Designing a minibinder against a sulfurtransferase

The binder covers a patch of the target where a helix and an adjoining proline-containing loop offer nonpolar surface, with charged side chains around the edges. The target is a sulfurtransferase, or possibly one domain of it.

Target sequence: MSKSITIEGREIPLDKEGYLRNLDDWSPAVAEYMATSEDIDLTEAHWEVLRLLQDFYRQFELSPAMRPLVKYVGQQLGADKGRSIYLMQLFPPSPARVASKIAGLPKPTNCL

Starting minibinder, 85 residues: SEARLRMIEKQVEAGIADPESVFVAAYDVIKHGTNREARMMYNILDKLRKKLEADGSDEALDDADVAKYVMMKVQEELARRAANQ

In silico complex, binder last:
């Protein structure tokens, strides 16, 4: 059975792992649904990372794996945030995967 | 299951475990595992942490900090369950 959710009166198709099938379907309400499904309450710290991921995707047309994500966060938000523990605290258990899902981006690949 | 955790433990001891895969398994155990599985996972994470600290590279030390954090989360879950028993 195809997976979908209803957000603000729209049927939004998801893949088996809960990622958006159409990236243009993303909205803050979709992000809140995705975060809730991952047991995450979105804070300002979460949103600033999610926006960075979306900016990364616009620039490079891919979702970053964990190491590039940590590096990018450090470059853009400061070395104190460019740490795996910072991202793990925000997006457990797999920060690059979880954050990309909430940001409405494709699943990161380990083979860049 | 305990068999899956024994395999992960062997991979960590052999130095071939992917840290992210171990962390994912740990959160699965927190959510769905038994107390015995949680204690096993804590020990597996401790072994991973020691291996990463011995490696000493910036990347390994970054992951060692995560391993310590996840160990704390496992202990918090065990404590939560004990308070509810």
């Amino acid at each position: 059975m195809s997976k979908s959710i209803t957000i603000e009166g729209r049927e939004i198709p998801l893949d088996k792992e809960g990622y958006l099938r159409n990236l243009d379907d993303w909205s803050p309400a979709v992000a809140e649904y995705m975060a809730t499904s991952e047991d995450i309450d979105l804070t300002e710290a979460h949103w600033e990372v999610l926006r960075l991921l979306q900016d990364f995707y616009r620039q490079f047309e891919l979702s970053p794996a964990m190491r590039p994500l940590v590096k990018y966060v450090g470059q853009q938000l400061g070395a104190d945030k460019g740490r795996s523990i910072y991202l793990m605290q925000l997006f457990p258990p797999s920060p690059a995967r979880v954050a990309s899902k909430i940001a409405g981006l494709p699943k990161p690949t380990n083979c860049l | 299951s305990e068999a899956r955790l024994r395999m992960i433990e062997k991979q960590v001891e052999a130095g071939i475990a992917d840290p992210e895969s171990v962390f994912v398994a740990a959160y699965d155990v927190i959510k769905h595992g038994t107390n015995r599985e949680a204690r096993m996972m804590y020990n597996i994470l401790d072994k991973l942490r020691k291996k990463l600290e011995a490696d000493g590279s910036d990347e390994a030390l970054d992951d060692a900090d995560v391993a310590k954090y996840v160990m704390m989360k496992v202990q918090e879950e065990l404590a939560r369950r004990a308070a509810n028993q």

The binder's helix 2 lies against the target's M88 and its P92 to S94 loop, and reaches D39. Helix 4 meets the target's R67 and the stretch from R83 to Q89. All structures here, and the effects of all swaps, are computed rather than measured. Each trial alters the binder and is compared with the parent, the best design so far.

Trial 1 is S21→V + F23→Y + D65→E, and its affinity probably rises above the parent's. On helix 2, V21 gains contact with the target's L112, as does the neighboring V24, while Y23 rests on the target's M88 as phenylalanine did. On helix 4, the longer E65 keeps the salt bridge to the target's R83 and also touches I85. The added packing may help, though no swap can be credited alone. All three carry forward.

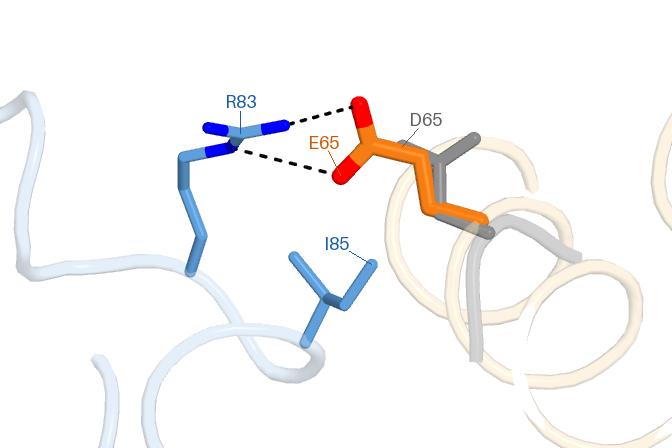
D65→E beside the target's R83 and I85, with the old side chain gray, the new one orange and target residues blue. Here and below, any dashes link polar atoms that lie close in one sampled model; the text counts only contacts that most of the models share.

Trial 2, E20→T + Y23→I + E65→Q, is predicted to be a far worse binder. In the parent, E20 hydrogen-bonds to the target's S94 and the backbone of L112, Y23 covers M88, and E65 pairs with R83. The variant cannot be placed reliably, so its contacts are unknown, and the parent stays.

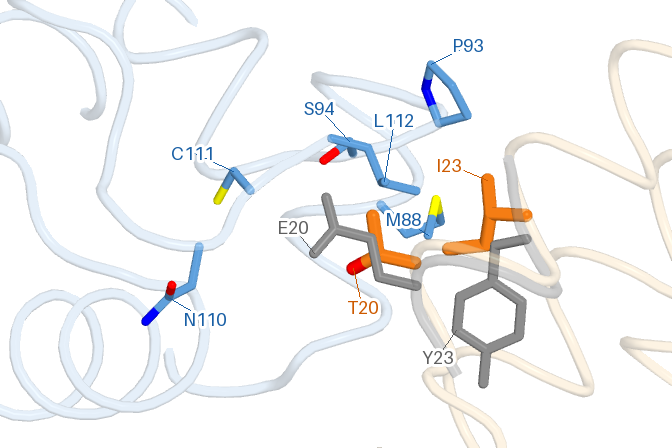
E20→T and Y23→I laid onto the parent's pose, near the target's M88, S94 and L112.

For trial 3, E59→W + D63→W + E65→I, the computed verdict is destabilizing for binding. These helix 4 acids formed salt bridges with the target's R67 and R83. Now W59 lies against the target's M66, R67 and V70, W63 against M66 and S84, and I65 against I85. The binder's D62 switches from R67 to R83, and its E20 loses packing on S94. The new nonpolar contact apparently does not repay these losses.

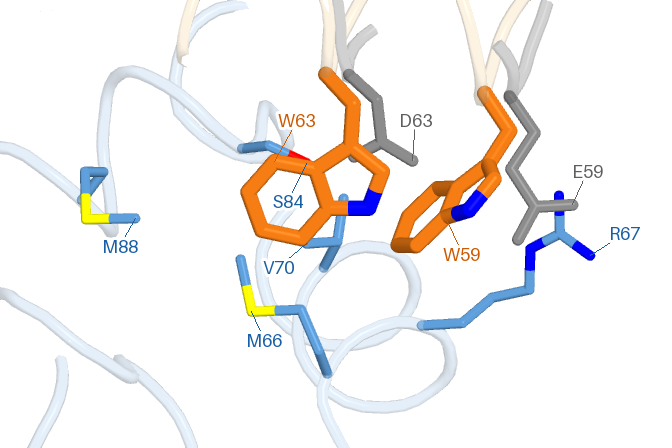
E59→W and D63→W with the target's M66, R67, V70 and S84.

In trial 4, V21→R + E59→V + Y69→R, affinity probably sinks far below the parent's, and no dependable pose emerges. V21 touched the target's L112, E59 paired with R67, and Y69, on helix 4, spread over I85, M88 and Q89. Adding positive charge near an arginine-bearing surface could hurt, as could removing the ring.

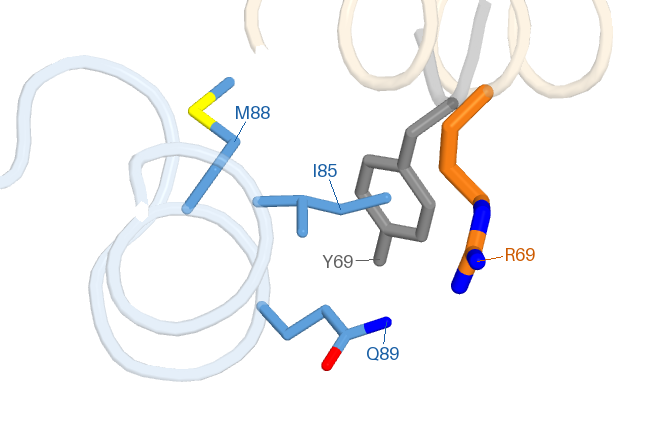
Y69→R with the target's I85, M88 and Q89.

Trial 5, R6→E + D55→E + D63→S, is expected to bind better than the parent. Positions 6 and 55, on helices 1 and 3, have no steady target contact before or after. S63 gives up the salt bridge to the target's R67, and the binder's V21 and V24 leave L112. The contacts do not explain the gain, but that bridge seems dispensable. This variant becomes the parent.

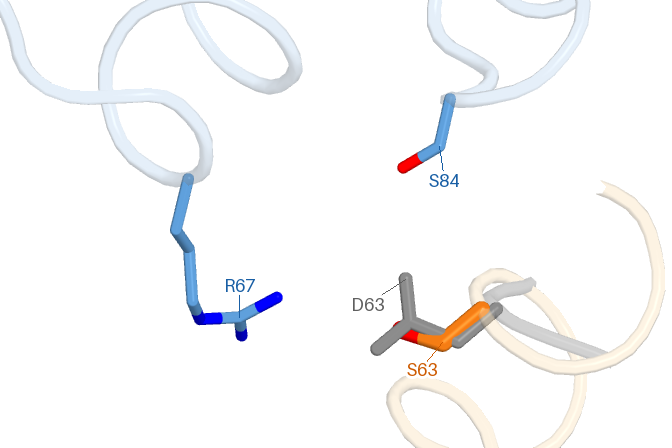
D63→S near the target's R67 and S84.

Trial 6, V24→E + H32→E + A64→V, comes out as destabilizing in the prediction. Of these positions only 24 touches the target. Valine sat on the target's P93, and glutamate keeps that contact while adding S94 and a salt bridge to R97. However, the binder's K31 loses its bridge to D39, perhaps disturbed by the new acid next door. A new charge pair does not guarantee a net gain.

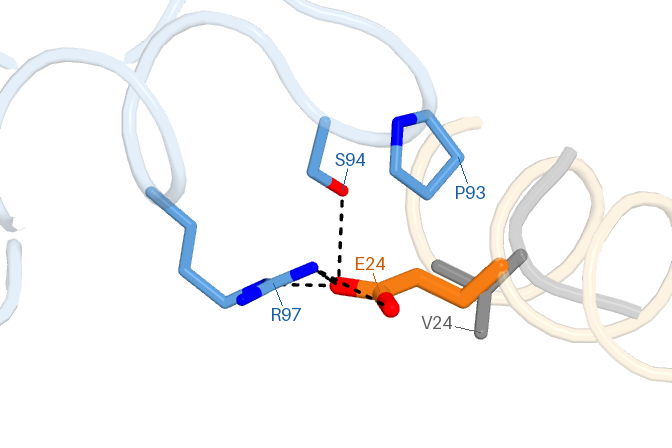
V24→E with the target's P93, S94 and R97.

With Y23→L in trial 7, affinity probably falls below the parent's. Leucine still touches the target's M88, but the binder's Y27 now leans on M88 too, and E20 loses its packing on S94. Aromatic rings sit well against methionine, and the smaller side chain may let helix 2 settle less favorably.

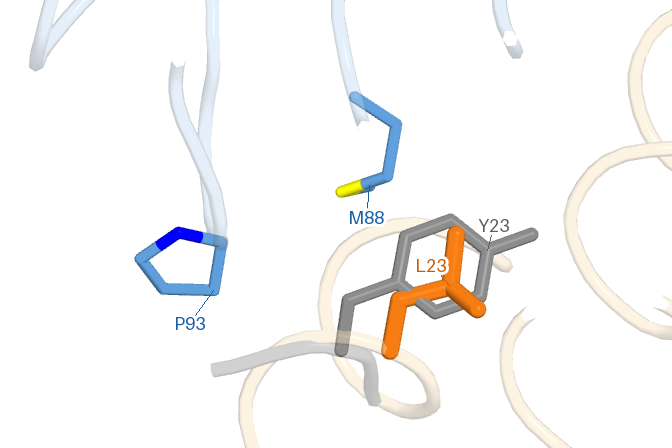
Y23→L beside the target's M88 and P93.

Trial 8, E59→D + E65→V + V66→L, is modelled as a far worse binder. D59 keeps the bridge to the target's R67 and adds one to K71. V65 touches I85 but cannot pair with R83. The binder's V66 nestled among the target's S84, I85 and M88, and leucine there loses I85. Either the missing charge or a poorer fit could be responsible.

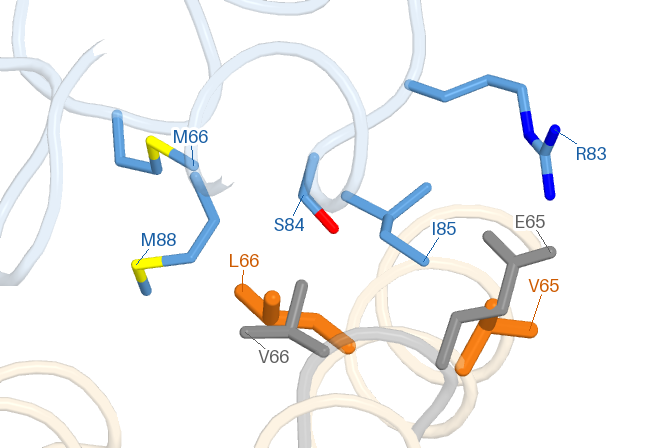
V66→L and E65→V with the target's R83, S84, I85 and M88.

The predicted effect of trial 9, Y27→E + K31→R + E59→L, is strongly destabilizing, and the binder finds no convincing position. Y27 lay on the target's P92 and P93, K31 paired with D39, and E59 with R67. Glutamate is a poor substitute for a ring against prolines, which makes it a plausible but unproven cause.

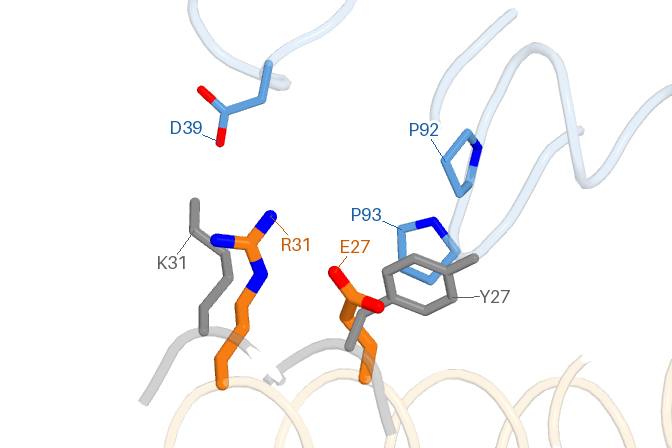
Y27→E and K31→R near the target's D39, P92 and P93.

Trial 10 is E65→W, and affinity probably drops far below the parent's. Glutamate paired with the target's R83 and rested on I85, whereas tryptophan only grazes them. This swap stands alone, and it suggests that bulk cannot replace a well-placed negative charge here.

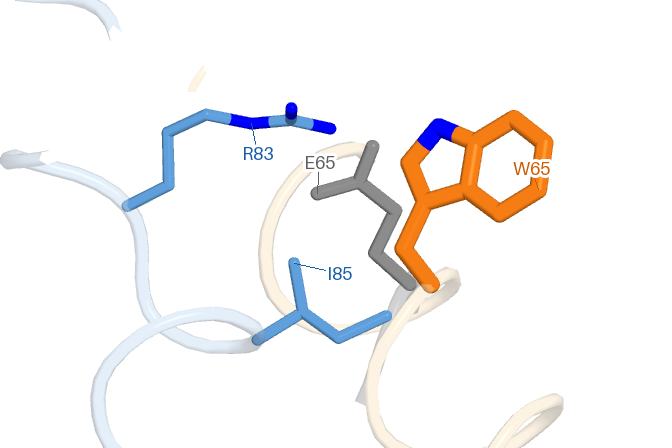
E65→W beside the target's R83 and I85.

Trial 11, I16→T, is predicted to be a far better binder. Position 16 lies in the loop before helix 2, and neither residue makes steady contact with the target. Yet the binder's E20 and V21 now pack against the target's L112. The effect appears indirect: a smaller, polar side chain may change how the start of helix 2 sits. T16 carries forward.

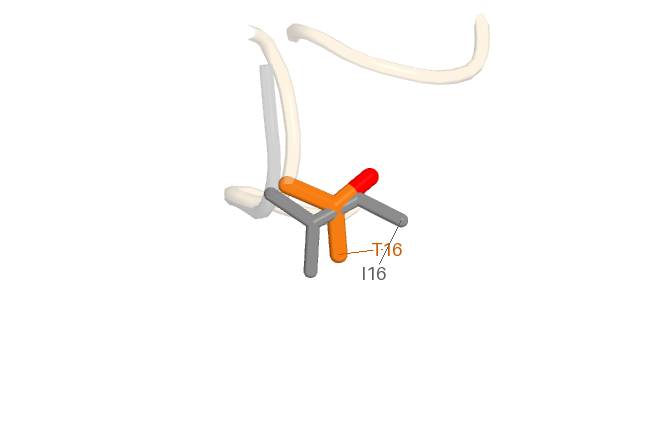
I16→T, with no target residue close enough to be drawn.

Trial 12, E20→T + V24→Y + Y27→Q, is computed to weaken binding. E20 hydrogen-bonded to the target's S94 and L112 backbone and also touched C111, but the shorter threonine meets only R97. Y24 covers P93 and S94, Q27 keeps P93 but loses P92, and the binder's V21 leaves L112. Helix 2 seems to lose its hold on the target's tail, though the swaps cannot be separated.

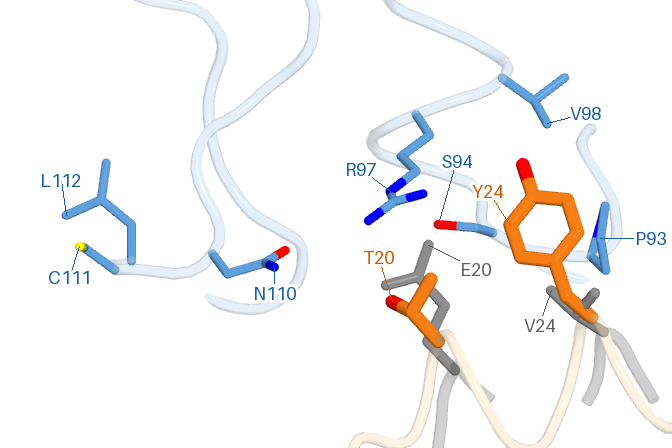
E20→T and V24→Y with the target's P93, S94, R97, C111 and L112.

In trial 13, E59→D + E65→T + Y69→L, affinity probably ends up far below the parent's. D59 forms a salt bridge with the target's R67, where this parent's E59 only packs. But T65 loses R83 while keeping I85, and L69 holds I85 and M88 without reaching Q89. The binder's E20 and V21 also lose their packing on L112. The bridge to R67 appears unable to compensate.

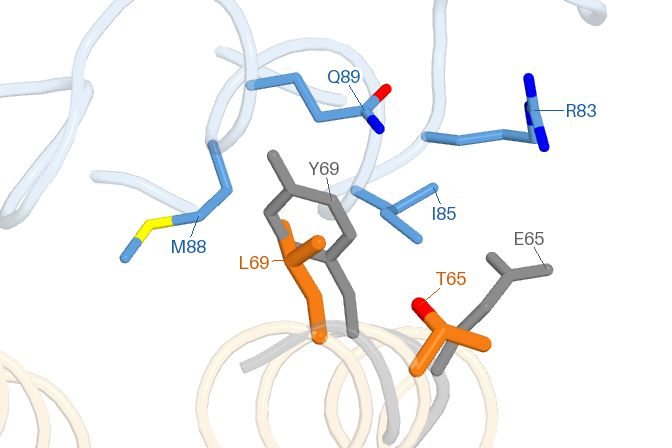
Y69→L and E65→T with the target's R83, I85, M88 and Q89.

Trial 14, E65→Y, is expected to bind far worse than the parent. Tyrosine retains the contact with the target's I85, and only the salt bridge to R83 disappears. Every uncharged residue tried at 65 belongs to a poorer variant, which points to the charge as the important feature.

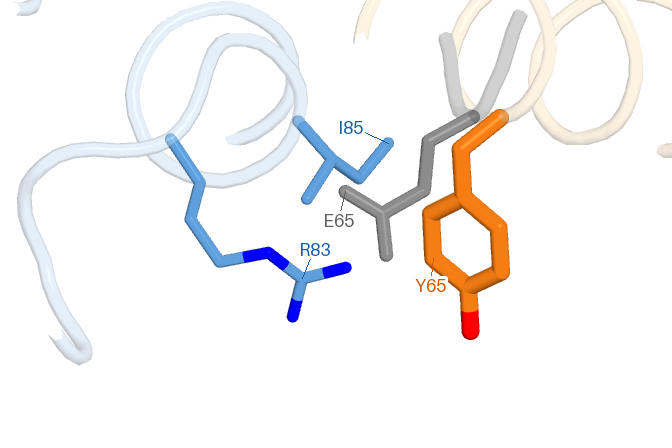
E65→Y beside the target's R83 and I85.

For trial 15, K51→Y, the computed verdict is roughly neutral. Neither side chain at this helix 3 position makes steady contact with the target, which fits the lack of effect. The parent keeps its lysine.

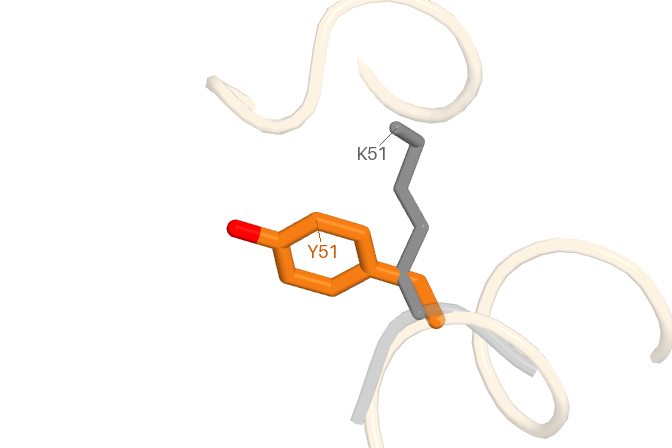
K51→Y, with no target residue near enough to show.

With V24→Y in trial 16, affinity probably slips below the parent's. Tyrosine keeps valine's contact with the target's P93 and reaches L112, but the binder's E20 loses its hydrogen bond to S94 and its packing on S94 and L112. The ring may crowd out its neighbor one helical turn away.

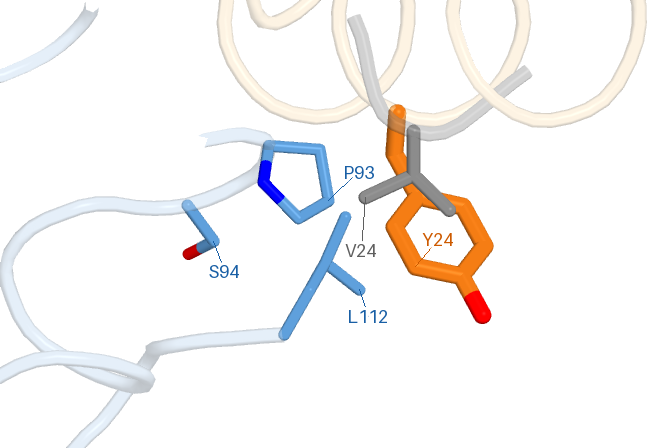
V24→Y with the target's P93, S94 and L112.

Trial 17, Y69→Q, is predicted to be a far worse binder. Glutamine touches the target's I85 and hydrogen-bonds to Q89, but leaves M88. The binder's D62 gives up a hydrogen bond and packing at S84 and turns toward R83, while E20 loses packing on L112. The broad ring probably seats helix 4 in a way that a flexible amide cannot.

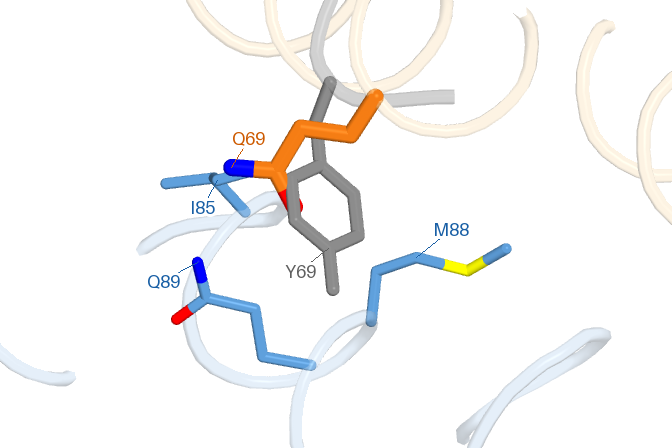
Y69→Q with the target's I85, M88 and Q89.

The best design overall is that of trial 11, carrying R6→E + I16→T + S21→V + F23→Y + D55→E + D63→S + D65→E. It is predicted to bind far better than the start, with a confidently modelled interface.

Final sequence: SEARLEMIEKQVEAGTADPEVVYVAAYDVIKHGTNREARMMYNILDKLRKKLEAEGSDEALDSAEVAKYVMMKVQEELARRAANQ

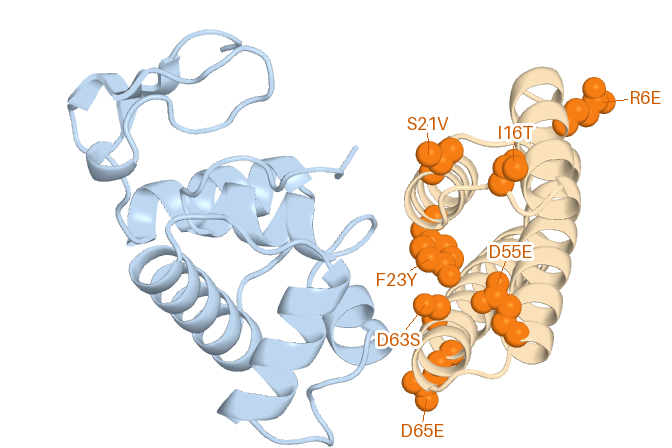
The final complex, with the target pale blue, the binder pale orange and side chains that differ from the start as orange spheres.

The predictions favor a binder with aromatic rings over this target's nonpolar patch and well-placed acids at its edges. On helix 4, the clearest preferences are glutamate at 65 for the target's R83 and tyrosine at 69 over I85, M88 and Q89. The binder's V66 packs alongside them, and its D62, never swapped, hydrogen-bonds to S84. An acid at 63 appears unnecessary.

On helix 2, the predictions favor a ring at 23 against the target's M88 and a compact valine at 24 against P93, with threonine in the preceding loop at 16. The best design also has E20 reaching the target's S94 and L112, V21 on L112, Y27 on the prolines and K31 paired with D39, though these positions were changed only in combination. The changes to avoid are removing the charge at 65, replacing the ring at 23 or 69, and enlarging 24, even when the replacement offers a new contact.